Biochemist: A glutamate at the end of a helix marks this site on an ArsR/SmtB family transcription factor from the Rhizobium/Agrobacterium group.

The target is: MRLDGQTISNAATLLSAMENPKRLVILQILLEGEMPVGQLSQKVGLSQSALSQHLSKLRSAKLVQTRRDAQTIYYFSHSEAVRRLLATLEEIFVERPAVRLSNSVQ

The starting nanobody is: QLQLVESGGGLVQAGGSMRLSCAASGSISDDYMGWHRQAPGKQRELVAAIGLIKTDYDDSVKGRFTISRDNTKNTVYLQMNSLKVEDTAVYYCARLSLNYYRALYWGQGTQVTVSS

The predicted pose of the binder on its target:
């Protein structure tokens, strides 16, 4: 199967945004439901400053979106591409544990 | 792969309550977990699921069953109230995929029998 240049570029952008252990967990949470930044920071064990940097990378890659309700900003993800990729990674590593991970848990 | 061991099943009268437990051999705090059931002659079906931030239920048990977890004990629970004879089944604890709760693996099951 041949990929055109735009498809390759889009895939590389997606993978670059997802290649971090914390961003994978953030995406998994935000696919399930929306969450305010403060709660997300506590859930993933990051300072709000560190979380903001990760969210900025995810937002720039269009993998997460925001919604405002009064003074609260909620993050969420409706990306089917992210869902399918995370499910594939789950299948590879949960069902075929011989594949080594390239990154350690932060 | 975690070992999952169900307990708490048995015989109960219709209208009664029962709580099932699922002890996992390791951490489940980042896992999607759930309960399936299989009545005699029927397919195994998802009853309840607990994700990272929400829960979901089959329509036949909504309002009667509650799934929960205690991550410090690596245990998932199913509280079953207002039990009906049609709830009679073997109940299985399962590790679920984020891909629409597909079961990845499950335990050996615990029998629940609801008598009239």
């Amino acid at each position: 199967m041949r990929l055109d240049g735009q498809t390759i570029s889009n895939a590389a952008t997606l993978l670059s945004a997802m290649e971090n252990p914390k961003r994978l967990v953030i995406l998994q949470i935000l696919l399930e439901g929306e969450m305010p930044v403060g709660q997300l920071s506590q859930k993933v064990g990051l300072s709000q400053s560190a979380l903001s940097q990760h969210l900025s990378k995810l937002r720039s890659a269009k993998l997460v979106q925001t919604r405002r309700d009064a003074q609260t900003i909620y993050y969420f993800s409706h990306s089917e591409a992210v869902r399918r990729l995370l499910a594939t990674l789950e299948e590879i590593f949960v069902e075929r544990p011989a594949v080594r991970l390239s990154n350690s848990v932060q | 792969q975690l070992q999952l061991v169900e307990s708490g099943g048995g015989l109960v009268q219709a209208g009664g309550s029962m709580r099932l437990s699922c002890a996992a051999s390791g951490s489940i705090s980042d896992d999607y977990m759930g309960w399936h059931r299989q009545a005699p002659g029927k397919q195994r079906e998802l009853v309840a699921a607990i994700g990272l931030i929400k829960t979901d239920y089959d329509d036949s048990v909504k309002g009667r069953f509650t799934i929960s977890r205690d991550n410090t004990k690596n245990t998932v629970y199913l509280q079953m109230n207002s039990l009906k004879v049609e709830d009679t089944a073997v109940y299985y604890c399962a590790r679920l995929s984020l891909n629409y709760y597909r079961a990845l693996y499950w335990g050996q099951g615990t029998q629940v029998t609801v008598s009239s």

How do they meet?

Structural biologist: That glutamate, target E32, hydrogen-bonds to the nanobody's CDR1 and CDR2, while CDR3 lies against the target helix bearing R83 and E90. Numbering is sequential, not an antibody scheme. Every structure and change in binding here is computed rather than measured.

Biochemist: What do Y32N, L52I and I53G do to the nanobody?

Structural biologist: Y32 in CDR1 hydrogen-bonds to target E32, as do the backbones of L52 and I53 in CDR2. L52 also rests against target Q28 and I29, and I53 against target E32, G33 and M35. This design ranks far lower. It has no reliable pose; lost packing may contribute, but no single mutation can be blamed.

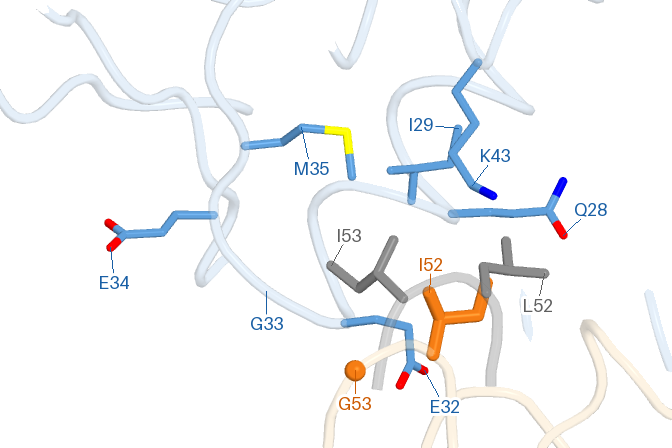
L52I and I53G near target I29, E32 and M35, with old side chains gray, new ones orange and target residues blue. Only one of the repeated predictions is pictured each time, with dashes for its possible hydrogen bonds; a bond that most other predictions lack is treated as absent in the text.

Biochemist: And L52Y with I53D?

Structural biologist: The original pair covers target I29 and M35. The calculation strongly disfavors the replacements. Their placement is uncertain, though tyrosine may crowd the site and aspartate may repel target E32.

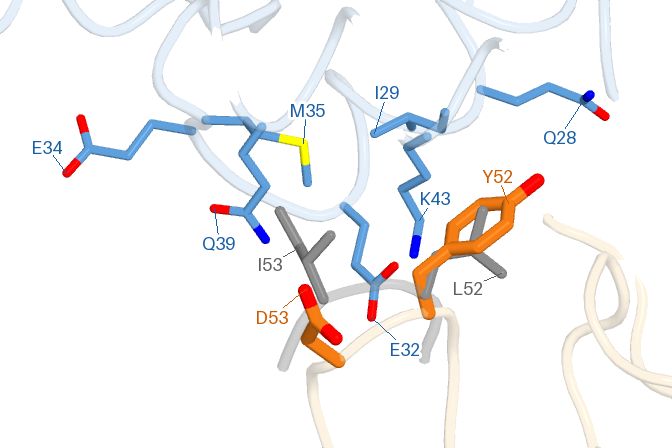
L52Y and I53D near target I29, E32 and M35.

Biochemist: What about Y32F with L98Y?

Structural biologist: Y32 bonds to target E32. L98, in CDR3, nestles against target Q28, L86, A87 and E90, its backbone hydrogen-bonding to the last. The design underperforms badly in silico. No dependable pose emerges, though phenylalanine necessarily gives up Y32's hydroxyl.

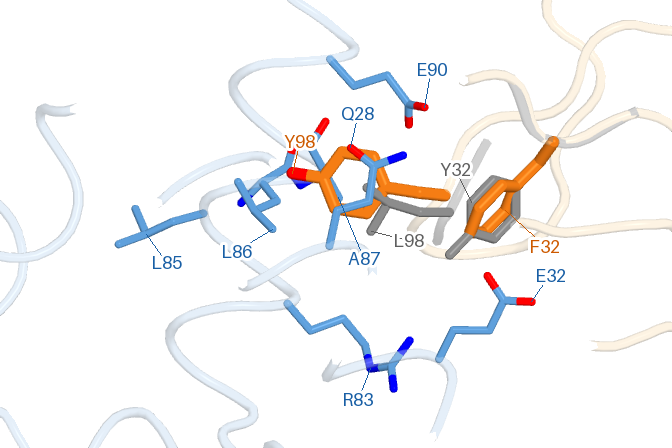
L98Y and Y32F, overlaid on the earlier pose, near target E32, L86 and E90.

Biochemist: And L98Y alone?

Structural biologist: Replacing just that leucine beside target L86 and A87 ranks lower, though less severely, suggesting Y32F adds to the previous loss. The pose is unresolved; perhaps a hydroxyl suits this partly nonpolar patch poorly.

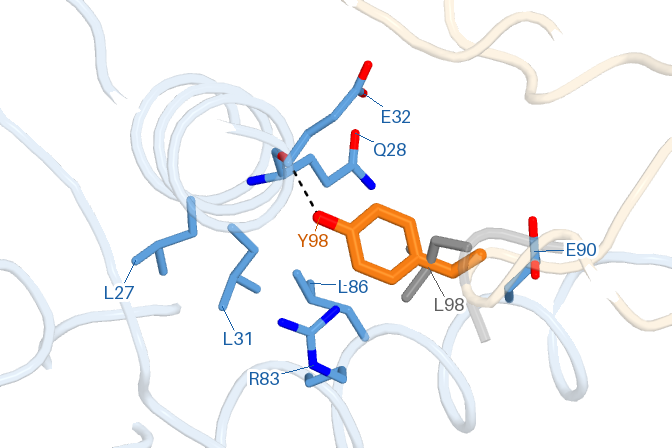
L98Y near target Q28, L86 and E90.

Biochemist: How about K54N with L104H?

Structural biologist: K54 in CDR2 meets target E32 through packing and a backbone hydrogen bond, while L104 in CDR3 leans on target E90. The pair is disfavored by the calculation. Without a trustworthy pose, reduced nonpolar contact is only a guess.

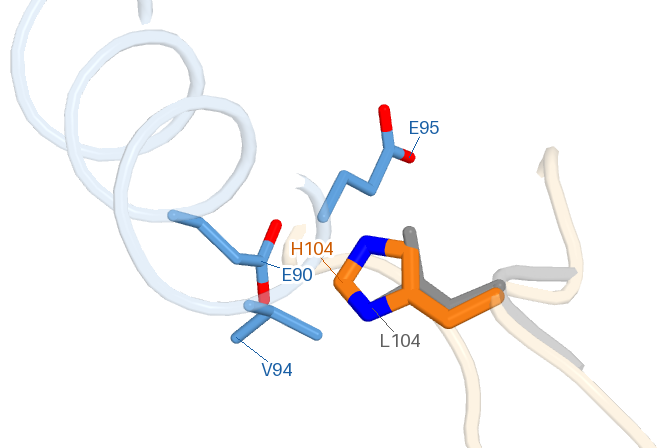
L104H, overlaid on the earlier pose, near target E90, V94 and E95.

Biochemist: What does S97R do?

Structural biologist: S97 in CDR3 hydrogen-bonds to target E90. Arginine underperforms in silico and leaves the pose uncertain. Despite its complementary charge, it may be too long to replace serine's close bond.

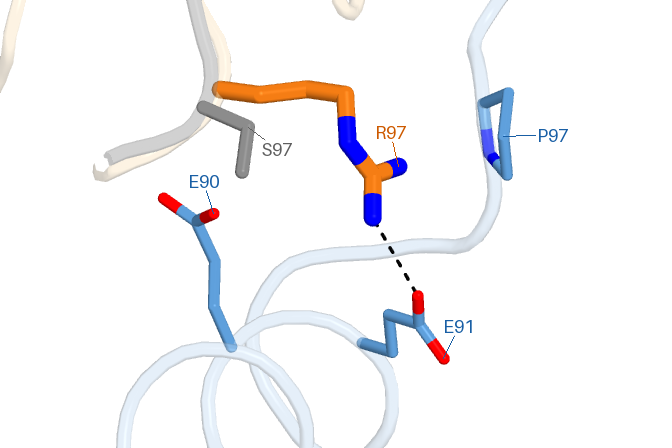
S97R near target E90 and E91.

Biochemist: And A103P?

Structural biologist: A103 in CDR3 has no persistent target contact. Proline ranks higher, and this design becomes the running best. Proline makes no steady contact either, but nanobody R95 now meets target V94 and nanobody Y100 hydrogen-bonds to target R83, while L98 loses target A87. Its ring may restrain the loop in a useful shape.

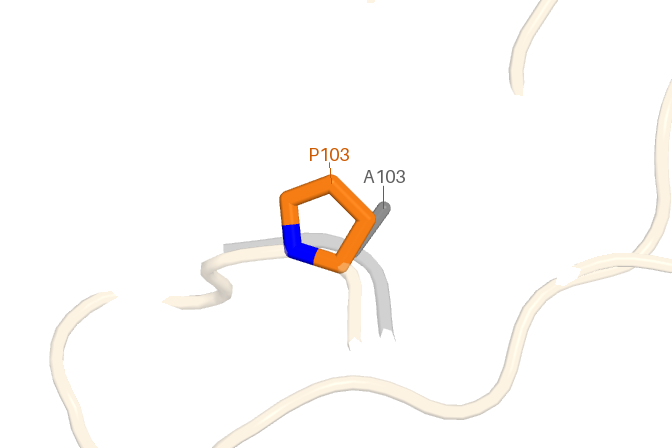
A103P, with no target residue close enough to draw.

Biochemist: What happens on adding D30T and L52V?

Structural biologist: D30 in CDR1 grazes target Q28. L52 contacts target Q28 and I29, with backbone bonds to E32 and K43. The calculation favors the pair, and both join the running best. T30 rests on target V25 and bonds through its backbone to Q28. V52 lies against target I29 and K43, keeping the backbone bond to E32, although nanobody Y32 loses its hydrogen bond. Compact, branched side chains may fit these nonpolar spots, but the credit cannot be divided.

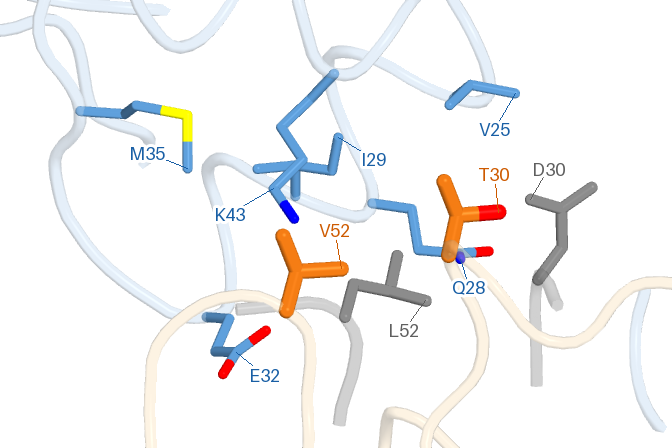
L52V and D30T near target V25, Q28, I29 and K43.

Biochemist: How do L98F and Y100D fare?

Structural biologist: L98 now contacts target L86 and E90, and Y100 only brushes target R83. The design ranks far below the running best. There is no reliable pose to explain why.

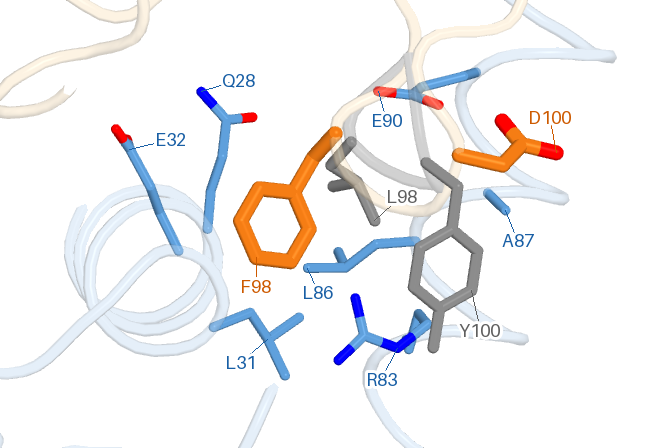
L98F and Y100D, overlaid on the earlier pose, near target R83, L86 and E90.

Biochemist: And G51R?

Structural biologist: G51 in CDR2 just reaches target E32. Arginine is heavily disfavored by the calculation. It lies against that glutamate, but the pose shifts: nanobody Y32 leaves target E32, and nanobody R95 and Y105 leave target V94. There is probably too little room for it.

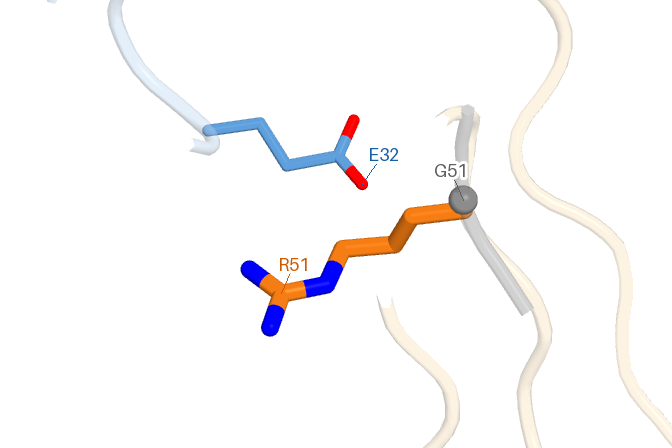
G51R beside target E32.

Biochemist: What about Y32V with N99S?

Structural biologist: Y32 leans on target E32, and N99 in CDR3 on target A87. This design greatly underperforms in silico. In a shifted pose, V32 has no stable contact and S99 skims target R83. Nanobody L98 gains target Q28, but T30 loses its bond there and R95 loses target V94. The smaller side chains may brace the loops less well.

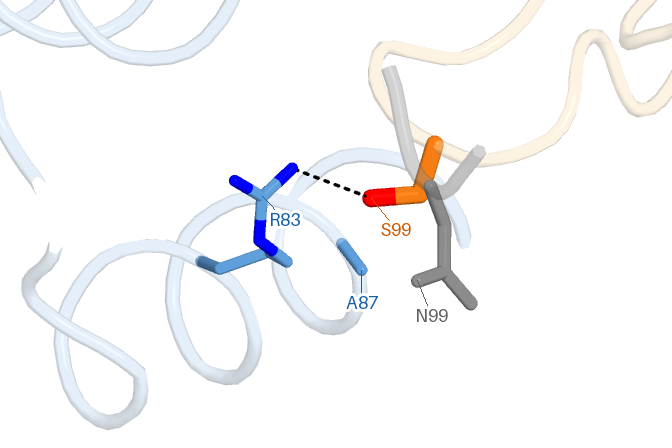
N99S near target R83 and A87.

Biochemist: And N99S by itself?

Structural biologist: Changing only the asparagine against target A87 also ranks far lower. Serine scarcely reaches that alanine, although nanobody L98 again gains target Q28. Asparagine's extra reach seems to matter.

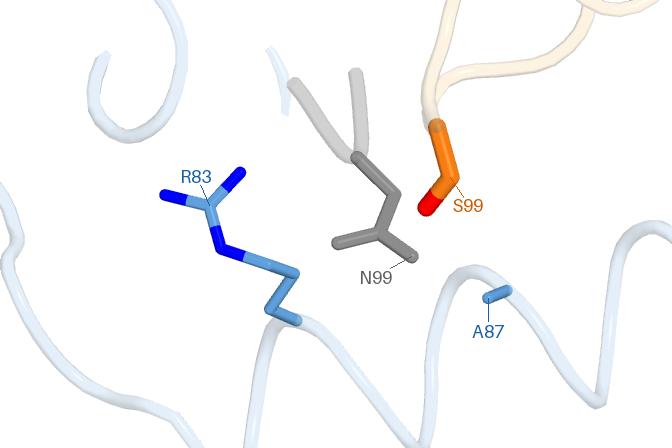
N99S beside target R83 and A87.

Biochemist: What does D31Y do?

Structural biologist: D31 in CDR1 lightly touches target Q28. The design ranks about level, so the running best stands. Tyrosine's contact is equally marginal, which may explain the indifference.

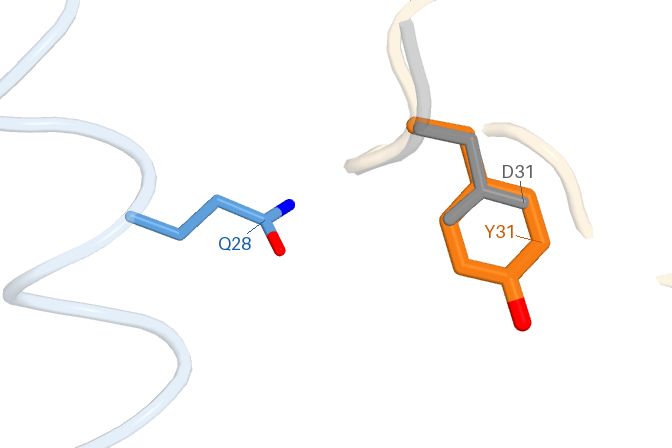
D31Y near target Q28.

Biochemist: How about I53T, R95S and L104D?

Structural biologist: I53 covers target E32, G33 and M35. In CDR3, R95 contacts target V94, and L104 now meets target V94 and E95. The calculation strongly disfavors this combination. No pose is dependable, but it plausibly sacrifices packing and brings a negative charge near target glutamates.

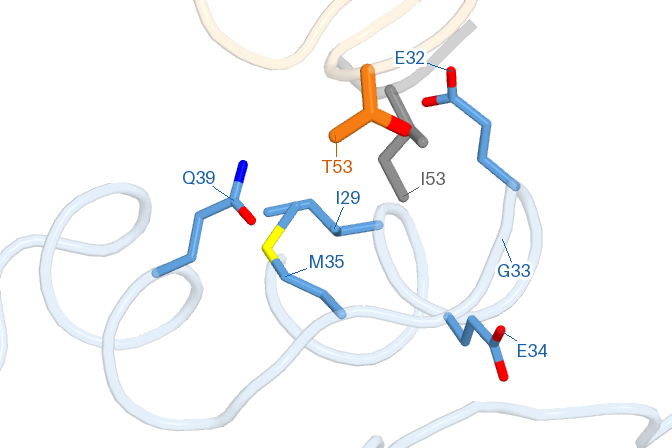
I53T, overlaid on the earlier pose, near target E32, G33 and M35.

Biochemist: And the reversal, P103A?

Structural biologist: P103 has no lasting target contact, yet restoring alanine ranks lower, so proline stays. Alanine grazes target P97, the pose shifts, and nanobody L98 gains target Q28 while R95 loses target V94. That supports an indirect, loop-shaping role.

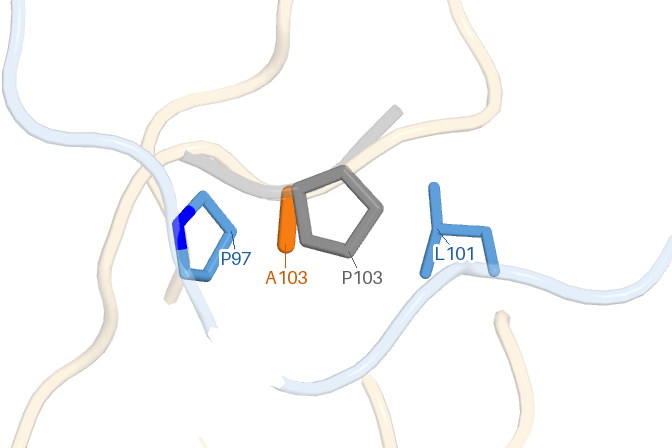
P103A near target P97 and L101, with the old binder overlaid on the new pose.

Biochemist: What about D31Y, L98F and Y100D together?

Structural biologist: D31 brushes target Q28, L98 sits against target L86 and E90, and Y100 skims target R83. The trio outperforms the running best in silico and replaces it. F98 spans target Q28, L86, A87 and E90, retaining the backbone bond, while Y31 and D100 make no steady contact. Nanobody Y32 regains its bond to target E32, K54 settles against that glutamate, and N99 hydrogen-bonds to target R83.

Phenylalanine may fill the patch without tyrosine's hydroxyl. Still, L98F with Y100D ranks far lower without D31Y, which alone is neutral. The contacts do not explain that dependence.

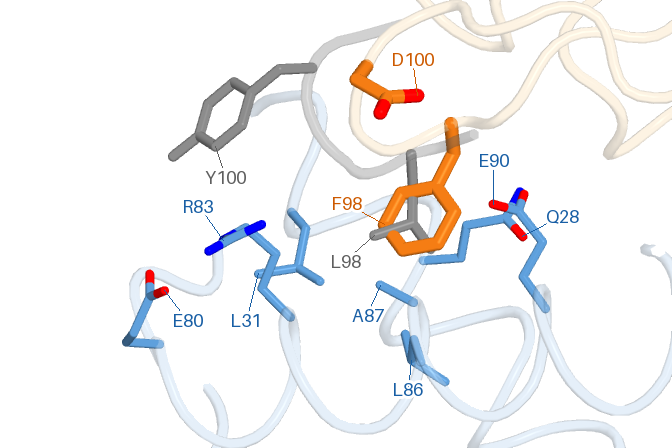
L98F and Y100D near target Q28, R83, L86 and E90.

Biochemist: And I53T with R95H?

Structural biologist: I53 lies across target E32, G33 and M35, and R95 against target V94. This design ranks much lower. The pose shifts, with H95 still on target V94. T53 keeps the backbone bond to target E32 and adds another hydrogen bond, but loses isoleucine's packing. That may be a poor trade, though neither mutation is isolated.

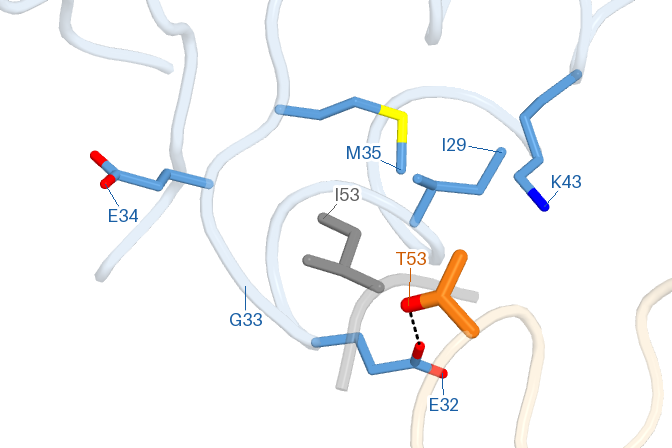
I53T near target E32, G33 and M35.

Biochemist: Which design is best overall?

Structural biologist: The one carrying D30T, D31Y, L52V, L98F, Y100D and A103P. It ranks far higher than the start, with moderate confidence in its predicted interface.

Its sequence is: QLQLVESGGGLVQAGGSMRLSCAASGSISTYYMGWHRQAPGKQRELVAAIGVIKTDYDDSVKGRFTISRDNTKNTVYLQMNSLKVEDTAVYYCARLSFNDYRPLYWGQGTQVTVSS

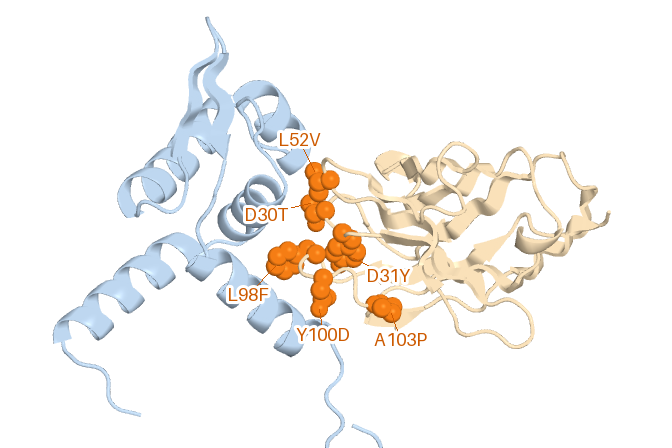
The final complex, with the target pale blue, the nanobody pale orange and side chains differing from the start as orange spheres.

Biochemist: So what does this target want from a binder?

Structural biologist: The predictions favor surrounding target E32 with nanobody Y32 and the backbone of positions 52 to 54. Branched side chains cover the nearby nonpolar surface: T30 on target V25, V52 on target I29, and I53 on target M35.

In CDR3, they favor small, polar S97 bonding to target E90, N99 reaching target R83 and A87, and a hydrophobic residue at 98, with phenylalanine favored only alongside Y31 and D100. Nanobody R95 and L104 cover target V94, R102 forms a salt bridge with target E95, and P103 probably shapes the loop.

They disfavor arginine at nanobody positions 51 and 97 despite the neighboring glutamates, tyrosine at 98, serine at 99, and the combinations that replace Y32, I53 or L104. Close fit appears to count for more here than simply matching charges.